Mutating a minibinder against alanine--tRNA ligase

The target was alanine--tRNA ligase from Bacteroidales, possibly a single domain of it.

Target sequence: MRKQLEDYMREKAGVLKTQLLARASDRRGVKLIHYTGKGNPDILKDIAFRIKEETAESFMIAAGIIEDSKCTLLVMLSDDLVAGGLNAAKLVKDAARHIQGGGGGQPHFATAGGKNIDGLSAAVDAVIDAAGMR

Starting binder: DFEEALRIIYRIARLFRYFYERNRGRLSRRQARMFEYEMYSLQDMLEQLESMSEEEEDEEELEFILENAEEQAYRLFEKFLREV

Structure prediction before any mutation:
Amino acid sequence: MRKQLEDYMREKAGVLKTQLLARASDRRGVKLIHYTGKGNPDILKDIAFRIKEETAESFMIAAGIIEDSKCTLLVMLSDDLVAGGLNAAKLVKDAARHIQGGGGGQPHFATAGGKNIDGLSAAVDAVIDAAGMR
Amino acid sequence: DFEEALRIIYRIARLFRYFYERNRGRLSRRQARMFEYEMYSLQDMLEQLESMSEEEEDEEELEFILENAEEQAYRLFEKFLREV
Repeated sequence: MRKQLEDYMREKAGVLKTQLLARASDRRGVKLIHYTGKGNPDILKDIAFRIKEETAESFMIAAGIIEDSKCTLLVMLSDDLVAGGLNAAKLVKDAARHIQGGGGGQPHFATAGGKNIDGLSAAVDAVIDAAGMR
Repeated sequence: DFEEALRIIYRIARLFRYFYERNRGRLSRRQARMFEYEMYSLQDMLEQLESMSEEEEDEEELEFILENAEEQAYRLFEKFLREV
């Protein structure tokens, strides 16, 4: 059981990571990895840490995840963006109003949860806009 | 009761830290880093809740953060037990 679950999570995270990286766009020299859709928030968190560990480039992850009747907003920032003044915790806290939610975290990584799924796309857009990655 | 709920979440977080420290060697470096960030995020929410409750700030926002902290605490424990 535990080994099967671990294998499943690893495989699923690897496939989705590849898809997200393939869709990434360049915004003023920053790789913007953007996602909104159904998923498991824990898988997206694992993907974010894999990308941060594997990427030497400037990057930002802005993701909205729908699971059941709830949603999660996730932001991760490369070290240079944080050094430049961006703060993932601030970005998610400010955007959480769109999903009737709240959350927090660290300057490099933060999440917020909410109940207003209809507002999730707007929340992700607000994070990208506030970070200057329009 | 808000104060009681907050105390329960603190206890869950402390209990999780105890099990994590004794079993972290069974995790990959990436998994351990992820759990450390999630524990920090939970602590940040708990500190926000204490500050907001003392200042009688937005009651609706307070409730949203409390619900998310509670869910994160239980989900974190469940996830750890699944991976260890």

All structures and binding outcomes here were predicted from models, and none was measured.

Step 1 made M34Q, D44Y and E67Q in the starting binder, the first incumbent. Met34 had rested against target Asp46 and Phe49, Asp44 had paired with target Lys93 and hydrogen-bonded to the Gly105 backbone, and Glu67 had paired with target Lys115. The variant came out behind in the prediction. It had no reliable pose, but giving up two salt bridges was a plausible cost.

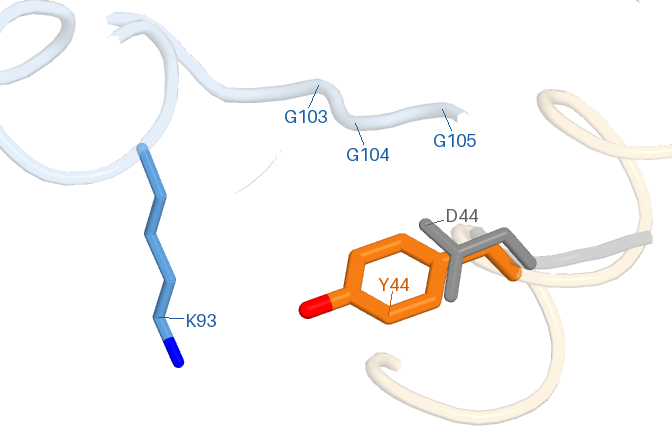
D44Y near target Lys93 and Gly103 to Gly105, with the old side chain gray, the new one orange and target residues blue. Here and below, any dashes link polar atoms that lie close in one sampled model; the text follows the consensus of the predictions, so the two can differ.

Step 2 tried S41H, D44P and F64W. Ser41 and Asp44 had hydrogen-bonded to the target backbone at Gly104 and Gly105, while Phe64 lay against target Gln100 and Gly101. A large loss was predicted, and the binding geometry was uncertain. Proline may have distorted helix 2, or the larger rings may have crowded the target.

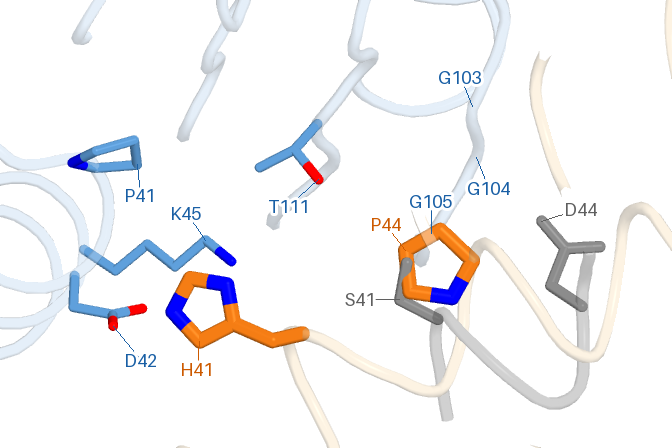
D44P and S41H overlaid on the incumbent's pose, near target Lys45, Gly104, Gly105 and Thr111.

Step 3 combined R30E and K79F. Arg30 had touched target Phe49 and Arg50 and formed a salt bridge with Glu53; Lys79 only grazed target Asp42. The pair was predicted to be strongly deleterious. No dependable structure emerged, though an acid facing target Glu53 could have been repelled.

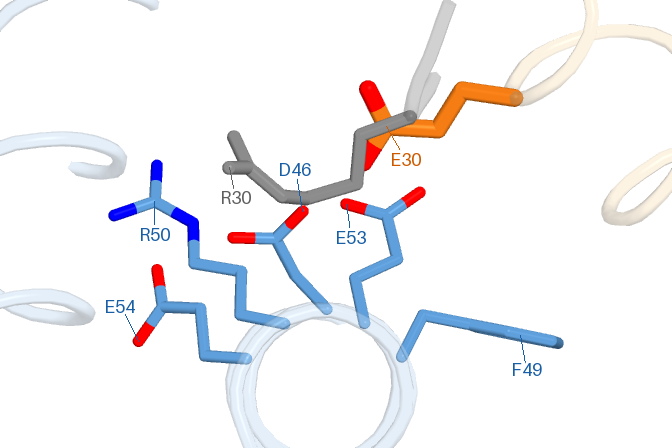
R30E beside target Asp46, Phe49, Arg50 and Glu53.

In step 4 the mutations were R75N, R82N and V84S. Only Arg75 had held steady contacts, bridging to target Asp42 and Glu67. This variant was predicted to bind more weakly. Its placement was unresolved, but a short, neutral asparagine probably could not replace those charge pairs.

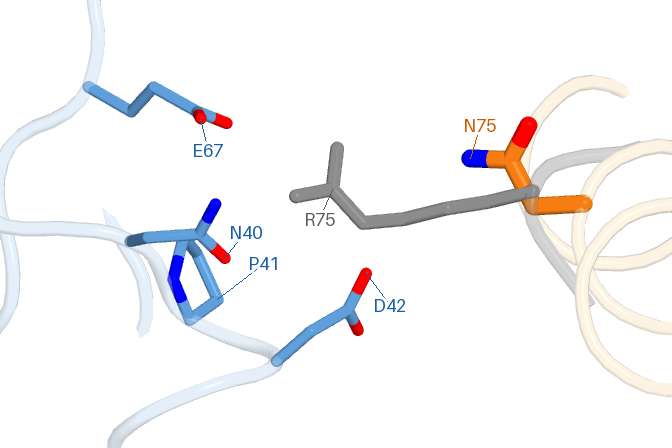
R75N with target Asn40, Asp42 and Glu67.

Step 5 introduced Y37R, E71K and V84I. Tyr37 had packed against target Phe49, Gln106 and Phe109, Glu71 had paired with target Lys70, and Val84 had no lasting contact. The design fell far behind in the prediction, without a credible pose. Added positive charge may have suited neither the aromatic patch nor Lys70.

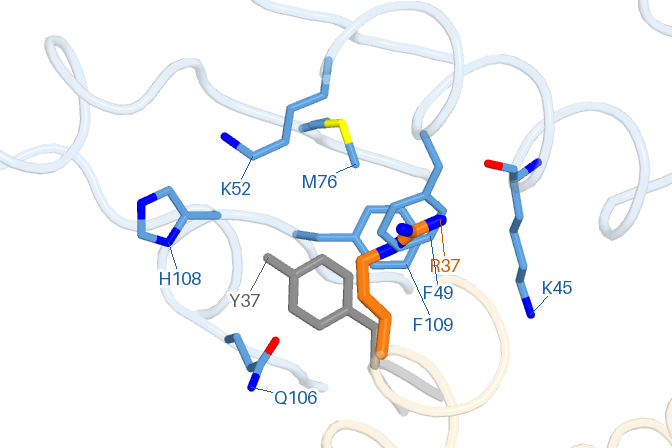
Y37R superimposed on the incumbent's pose, among target Phe49, Lys52, Gln106 and Phe109.

Step 6 tested R33Q, E71I and V84A. Arg33 had brushed target Phe49 and Glu53, Glu71 had its salt bridge to target Lys70, and Val84 was free of the interface. The result was a predicted loss. New contacts could not be assigned; removing the Lys70 pairing was one possible cause.

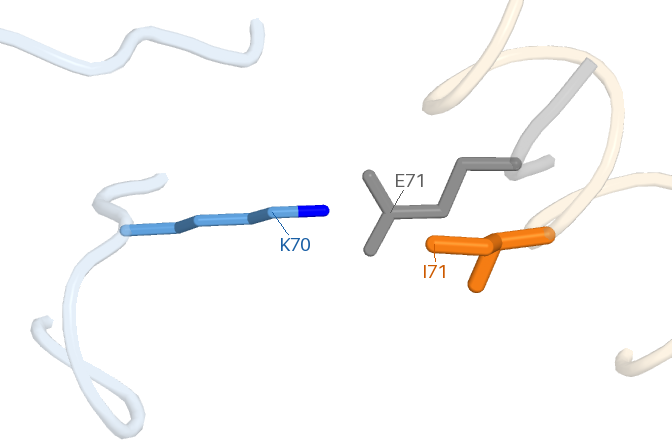
E71I next to target Lys70.

Step 7 paired D44H, at the residue holding target Lys93 and Gly105, with R82M, which had no steady partner. Weaker binding was predicted, and the pose was unreliable. Histidine may have been too bulky beside the target's glycines, as well as lacking the negative charge.

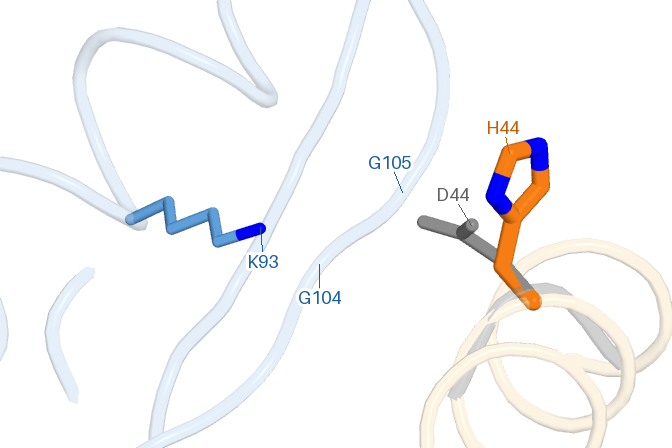
D44H facing target Lys93, Gly104 and Gly105.

Step 8 made R30W, D44A and Q48E. Arg30 had contacted target Phe49, Arg50 and Glu53, Asp44 had held target Lys93 and Gly105, and Gln48 had touched Lys93 and hydrogen-bonded to the target's Gly103 backbone. The set was predicted to be neutral, so the incumbent stayed. Trp30 lay against target Asp46, Arg50 and Glu53, Ala44 made little contact, and Glu48 took over the Lys93 salt bridge. That handover, along with a new bridge from binder Lys79 to target Asp46, may have offset the lost hydrogen bonds.

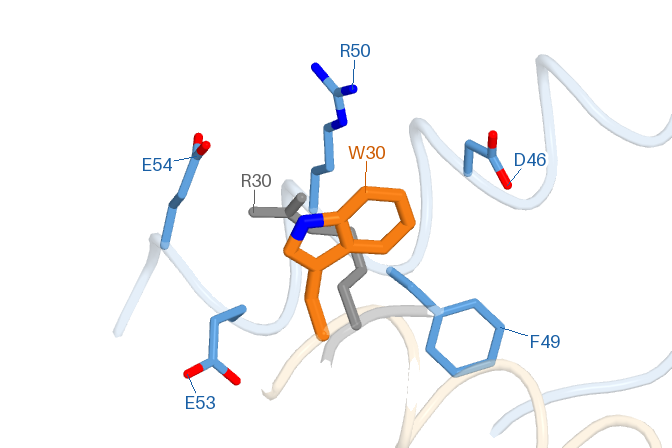
R30W alongside target Asp46, Phe49, Arg50 and Glu53.

Step 9 brought F64D, E83H and V84M. Phe64 had leaned on target Gln100 and Gly101; the other two had no regular contacts. The variant came out ahead in the prediction and became the incumbent. Asp64 kept both contacts and added a salt bridge to target Lys115, whereas His83 only skimmed target Glu6 and Met84 found no partner. The new charge pair was the likeliest explanation, although it was not tested alone.

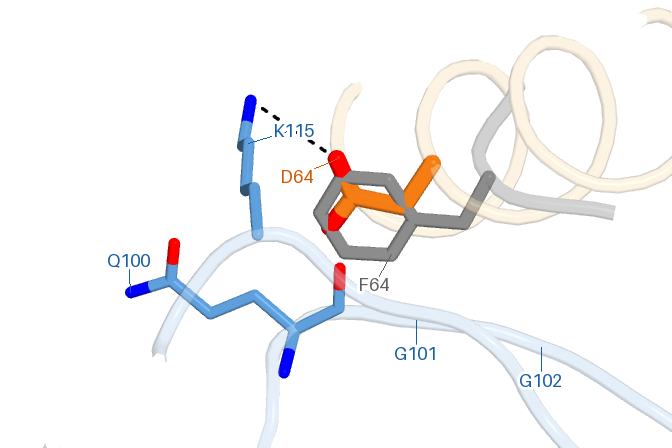
F64D with target Gln100, Gly101 and Lys115.

Step 10 tried R33W and Q48H. In the new incumbent, Arg33 had paired with target Glu53, and Gln48 still touched target Lys93 and Gly103. The mutations were predicted to be deleterious. With no trustworthy pose, the cause remained unclear.

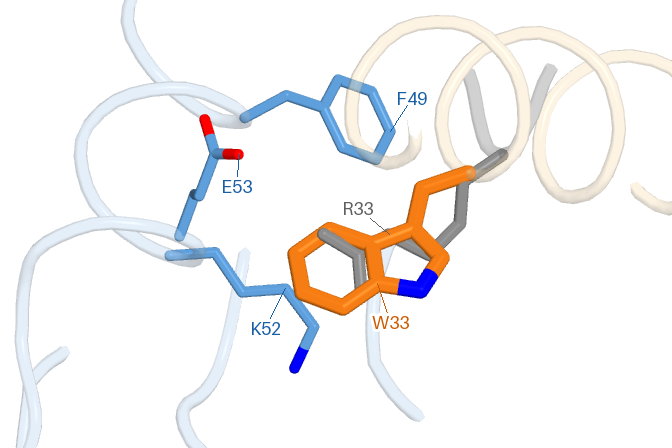
R33W near target Phe49, Lys52 and Glu53.

Step 11 combined N68M and K79R. Asn68 had hydrogen-bonded to the backbone of target Gly102 and touched Gly113, and Lys79 had paired with target Asp42. This design was predicted to bind much more tightly, and it replaced the incumbent. Met68 spread across target Lys70, Gly113 and Gly114, while Arg79 kept the Asp42 bridge despite lying near target Lys45. Binder Ser41 also gained a hydrogen bond to target Thr111. Glycines leave the backbone exposed, and flexible methionine may have covered it well, but the two mutations were never separated.

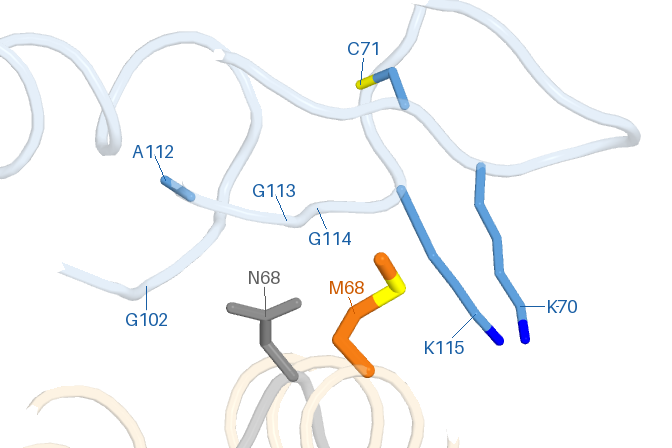
N68M against target Lys70, Gly102, Gly113 and Gly114.

Step 12 made Y37R, E67K and R75F. Tyr37 had occupied the target's Phe49 and Phe109 patch, Glu67 had paired with target Lys115, and Arg75 had bonded to target Asn40, Asp42 and Glu67. The prediction was a large loss, with no well-defined complex. Breaking charge pairs at two places on helix 3 probably contributed.

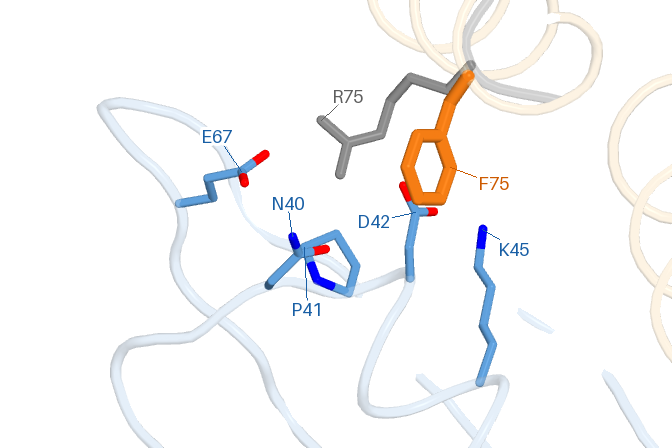
R75F laid onto the incumbent's pose, near target Asn40, Asp42 and Glu67.

Step 13 introduced R33D, Y37D and Q48F. Arg33 had touched target Phe49 close to the like-charged Lys52, Tyr37 had packed on target Phe49, Gln106 and Phe109, and Gln48 had hydrogen-bonded to the backbone of target Gly101 and Gly103. Together they were predicted to be beneficial and were carried forward. Asp33 and Asp37 both stayed against Phe49, Asp37 kept Phe109 and hydrogen-bonded to target His108, and Phe48 lay on target Gly101 and Gly102. Less repulsion, the new hydrogen bond or a ring covering the glycines could each have helped.

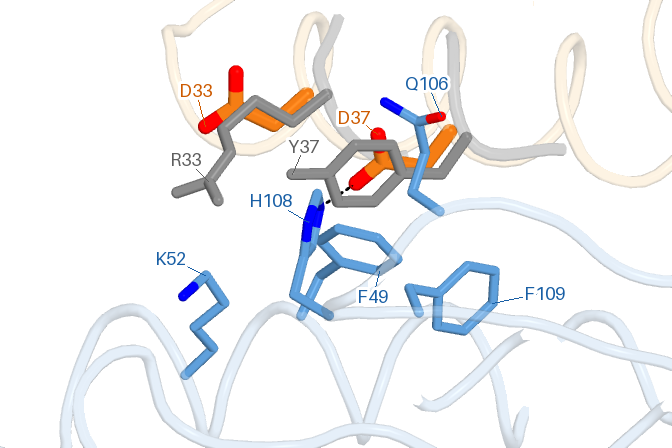
Y37D and R33D with target Phe49, Lys52, His108 and Phe109.

Step 14 tested R30F and D37F. Arg30 had by then bridged to both Asp46 and Glu53 of the target, and Asp37 had held target His108. The variant was predicted to bind far more weakly and could not be placed reliably. Phenylalanine can make neither polar interaction, though the earlier tolerance of Trp30 suggested that Arg30 was not indispensable.

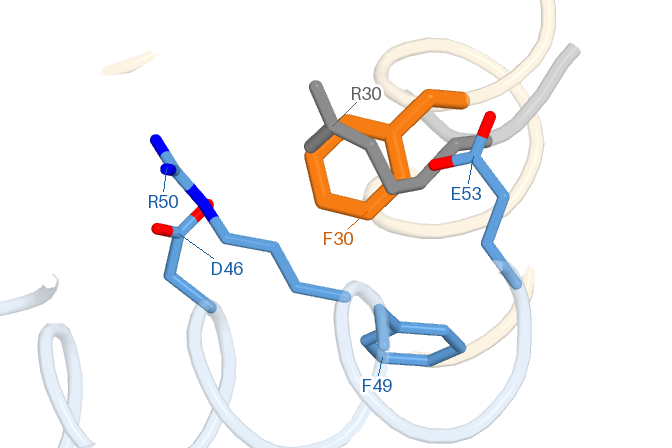
R30F beside target Asp46, Phe49, Arg50 and Glu53.

Step 15 paired D64G with R79W. Asp64 had sat against target Lys70 and Lys115, and Arg79 had formed a salt bridge with target Asp42. A large predicted loss followed, with the pose in doubt. Both charges were gone, and glycine may also have loosened helix 3.

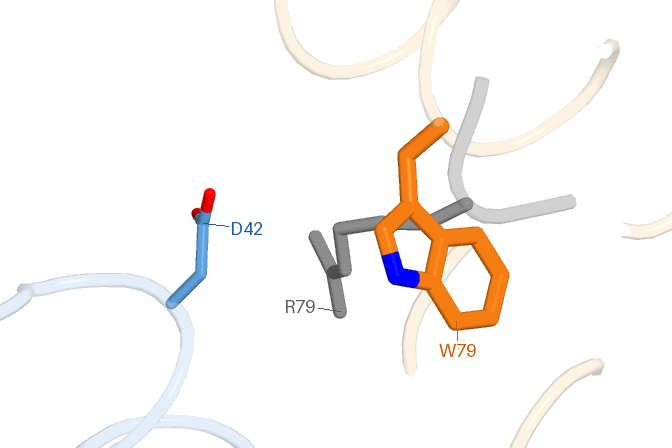
R79W next to target Asp42.

Step 16 made E61L and Y74E. Glu61 had held target Lys115 through a salt bridge and a backbone hydrogen bond; Tyr74 had no steady contact. The variant came out level in the prediction, and the incumbent was kept. Leu61 just reached target Gln100, and Glu74 stayed clear. Binder Glu71 replaced binder Glu67 as the partner of target Lys70, and Met68 reached target Lys115, so neighbors may have compensated.

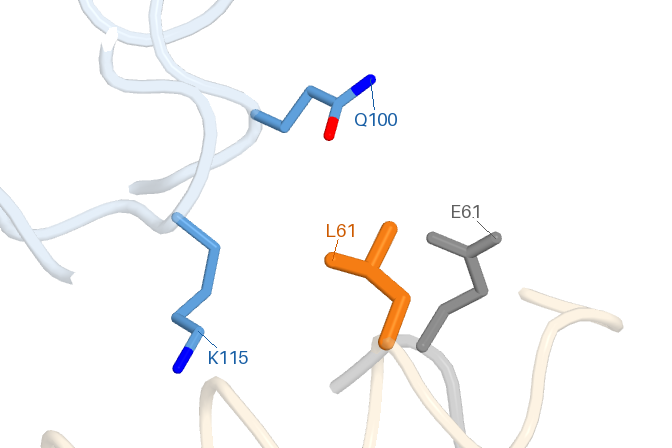
E61L near target Gln100 and Lys115.

Step 17 combined E61L, again at the partner of target Lys115, with F77M, which had no steady target contact. It came out far behind in the prediction. Leu61 grazed target Gln100 and Gly101, Met77 made no lasting contact, and the other shifts resembled step 16, so the interface did not explain the gap. Phe77 may have supported the binder's fold, although Glu74 could instead have masked a cost of Leu61.

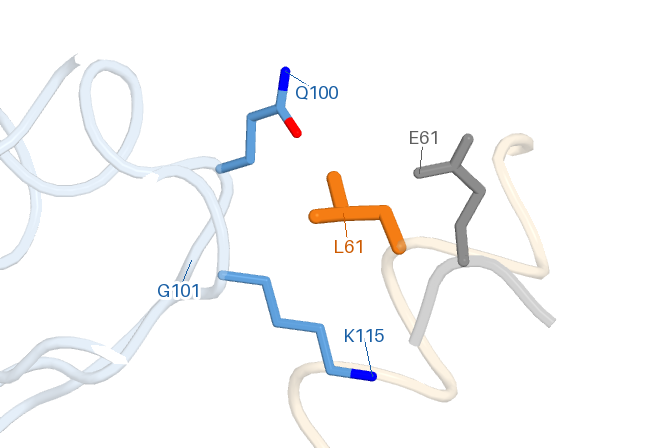
E61L with target Gln100, Gly101 and Lys115.

The best design was that of step 13, carrying R33D, Y37D, Q48F, F64D, N68M, K79R, E83H and V84M. It was predicted to bind much more tightly than the start, with a confidently modelled interface.

Final binder: DFEEALRIIYRIARLFRYFYERNRGRLSRRQADMFEDEMYSLQDMLEFLESMSEEEEDEEELEDILEMAEEQAYRLFERFLRHM

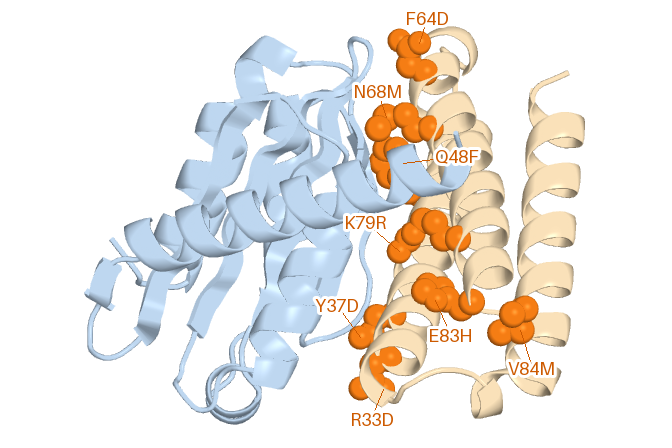
The final complex, with the target pale blue, the binder pale orange and side chains that differ from the start as orange spheres.

The predictions favored two helices that covered the target's glycine-rich strands and matched the charges around them, although mutations always came in groups. On binder helix 2, they favored Arg30 between target Asp46 and Glu53, Asp33 and Met34 against Phe49, Asp37 at His108, and Glu38 at Lys45. Small polar side chains at binder positions 41 and 44 suited the backbone of target Gly104 and Gly105, with an acid at 44 or 48 to meet Lys93. Hydrophobic Phe48 and, on helix 3, Met68 covered target Gly101, Gly102, Gly113 and Gly114. Acids at binder positions 61, 64 and 67 suited target Lys70 and Lys115, while arginines at 75 and 79 suited target Asp42.

The predictions disfavored variants with rings or proline at binder position 44, arginine at 37, reversed charges at 30, 67 or 71, or uncharged residues at 75 or 79. They also argued for keeping binder Phe77, even though it had no steady contact with the target.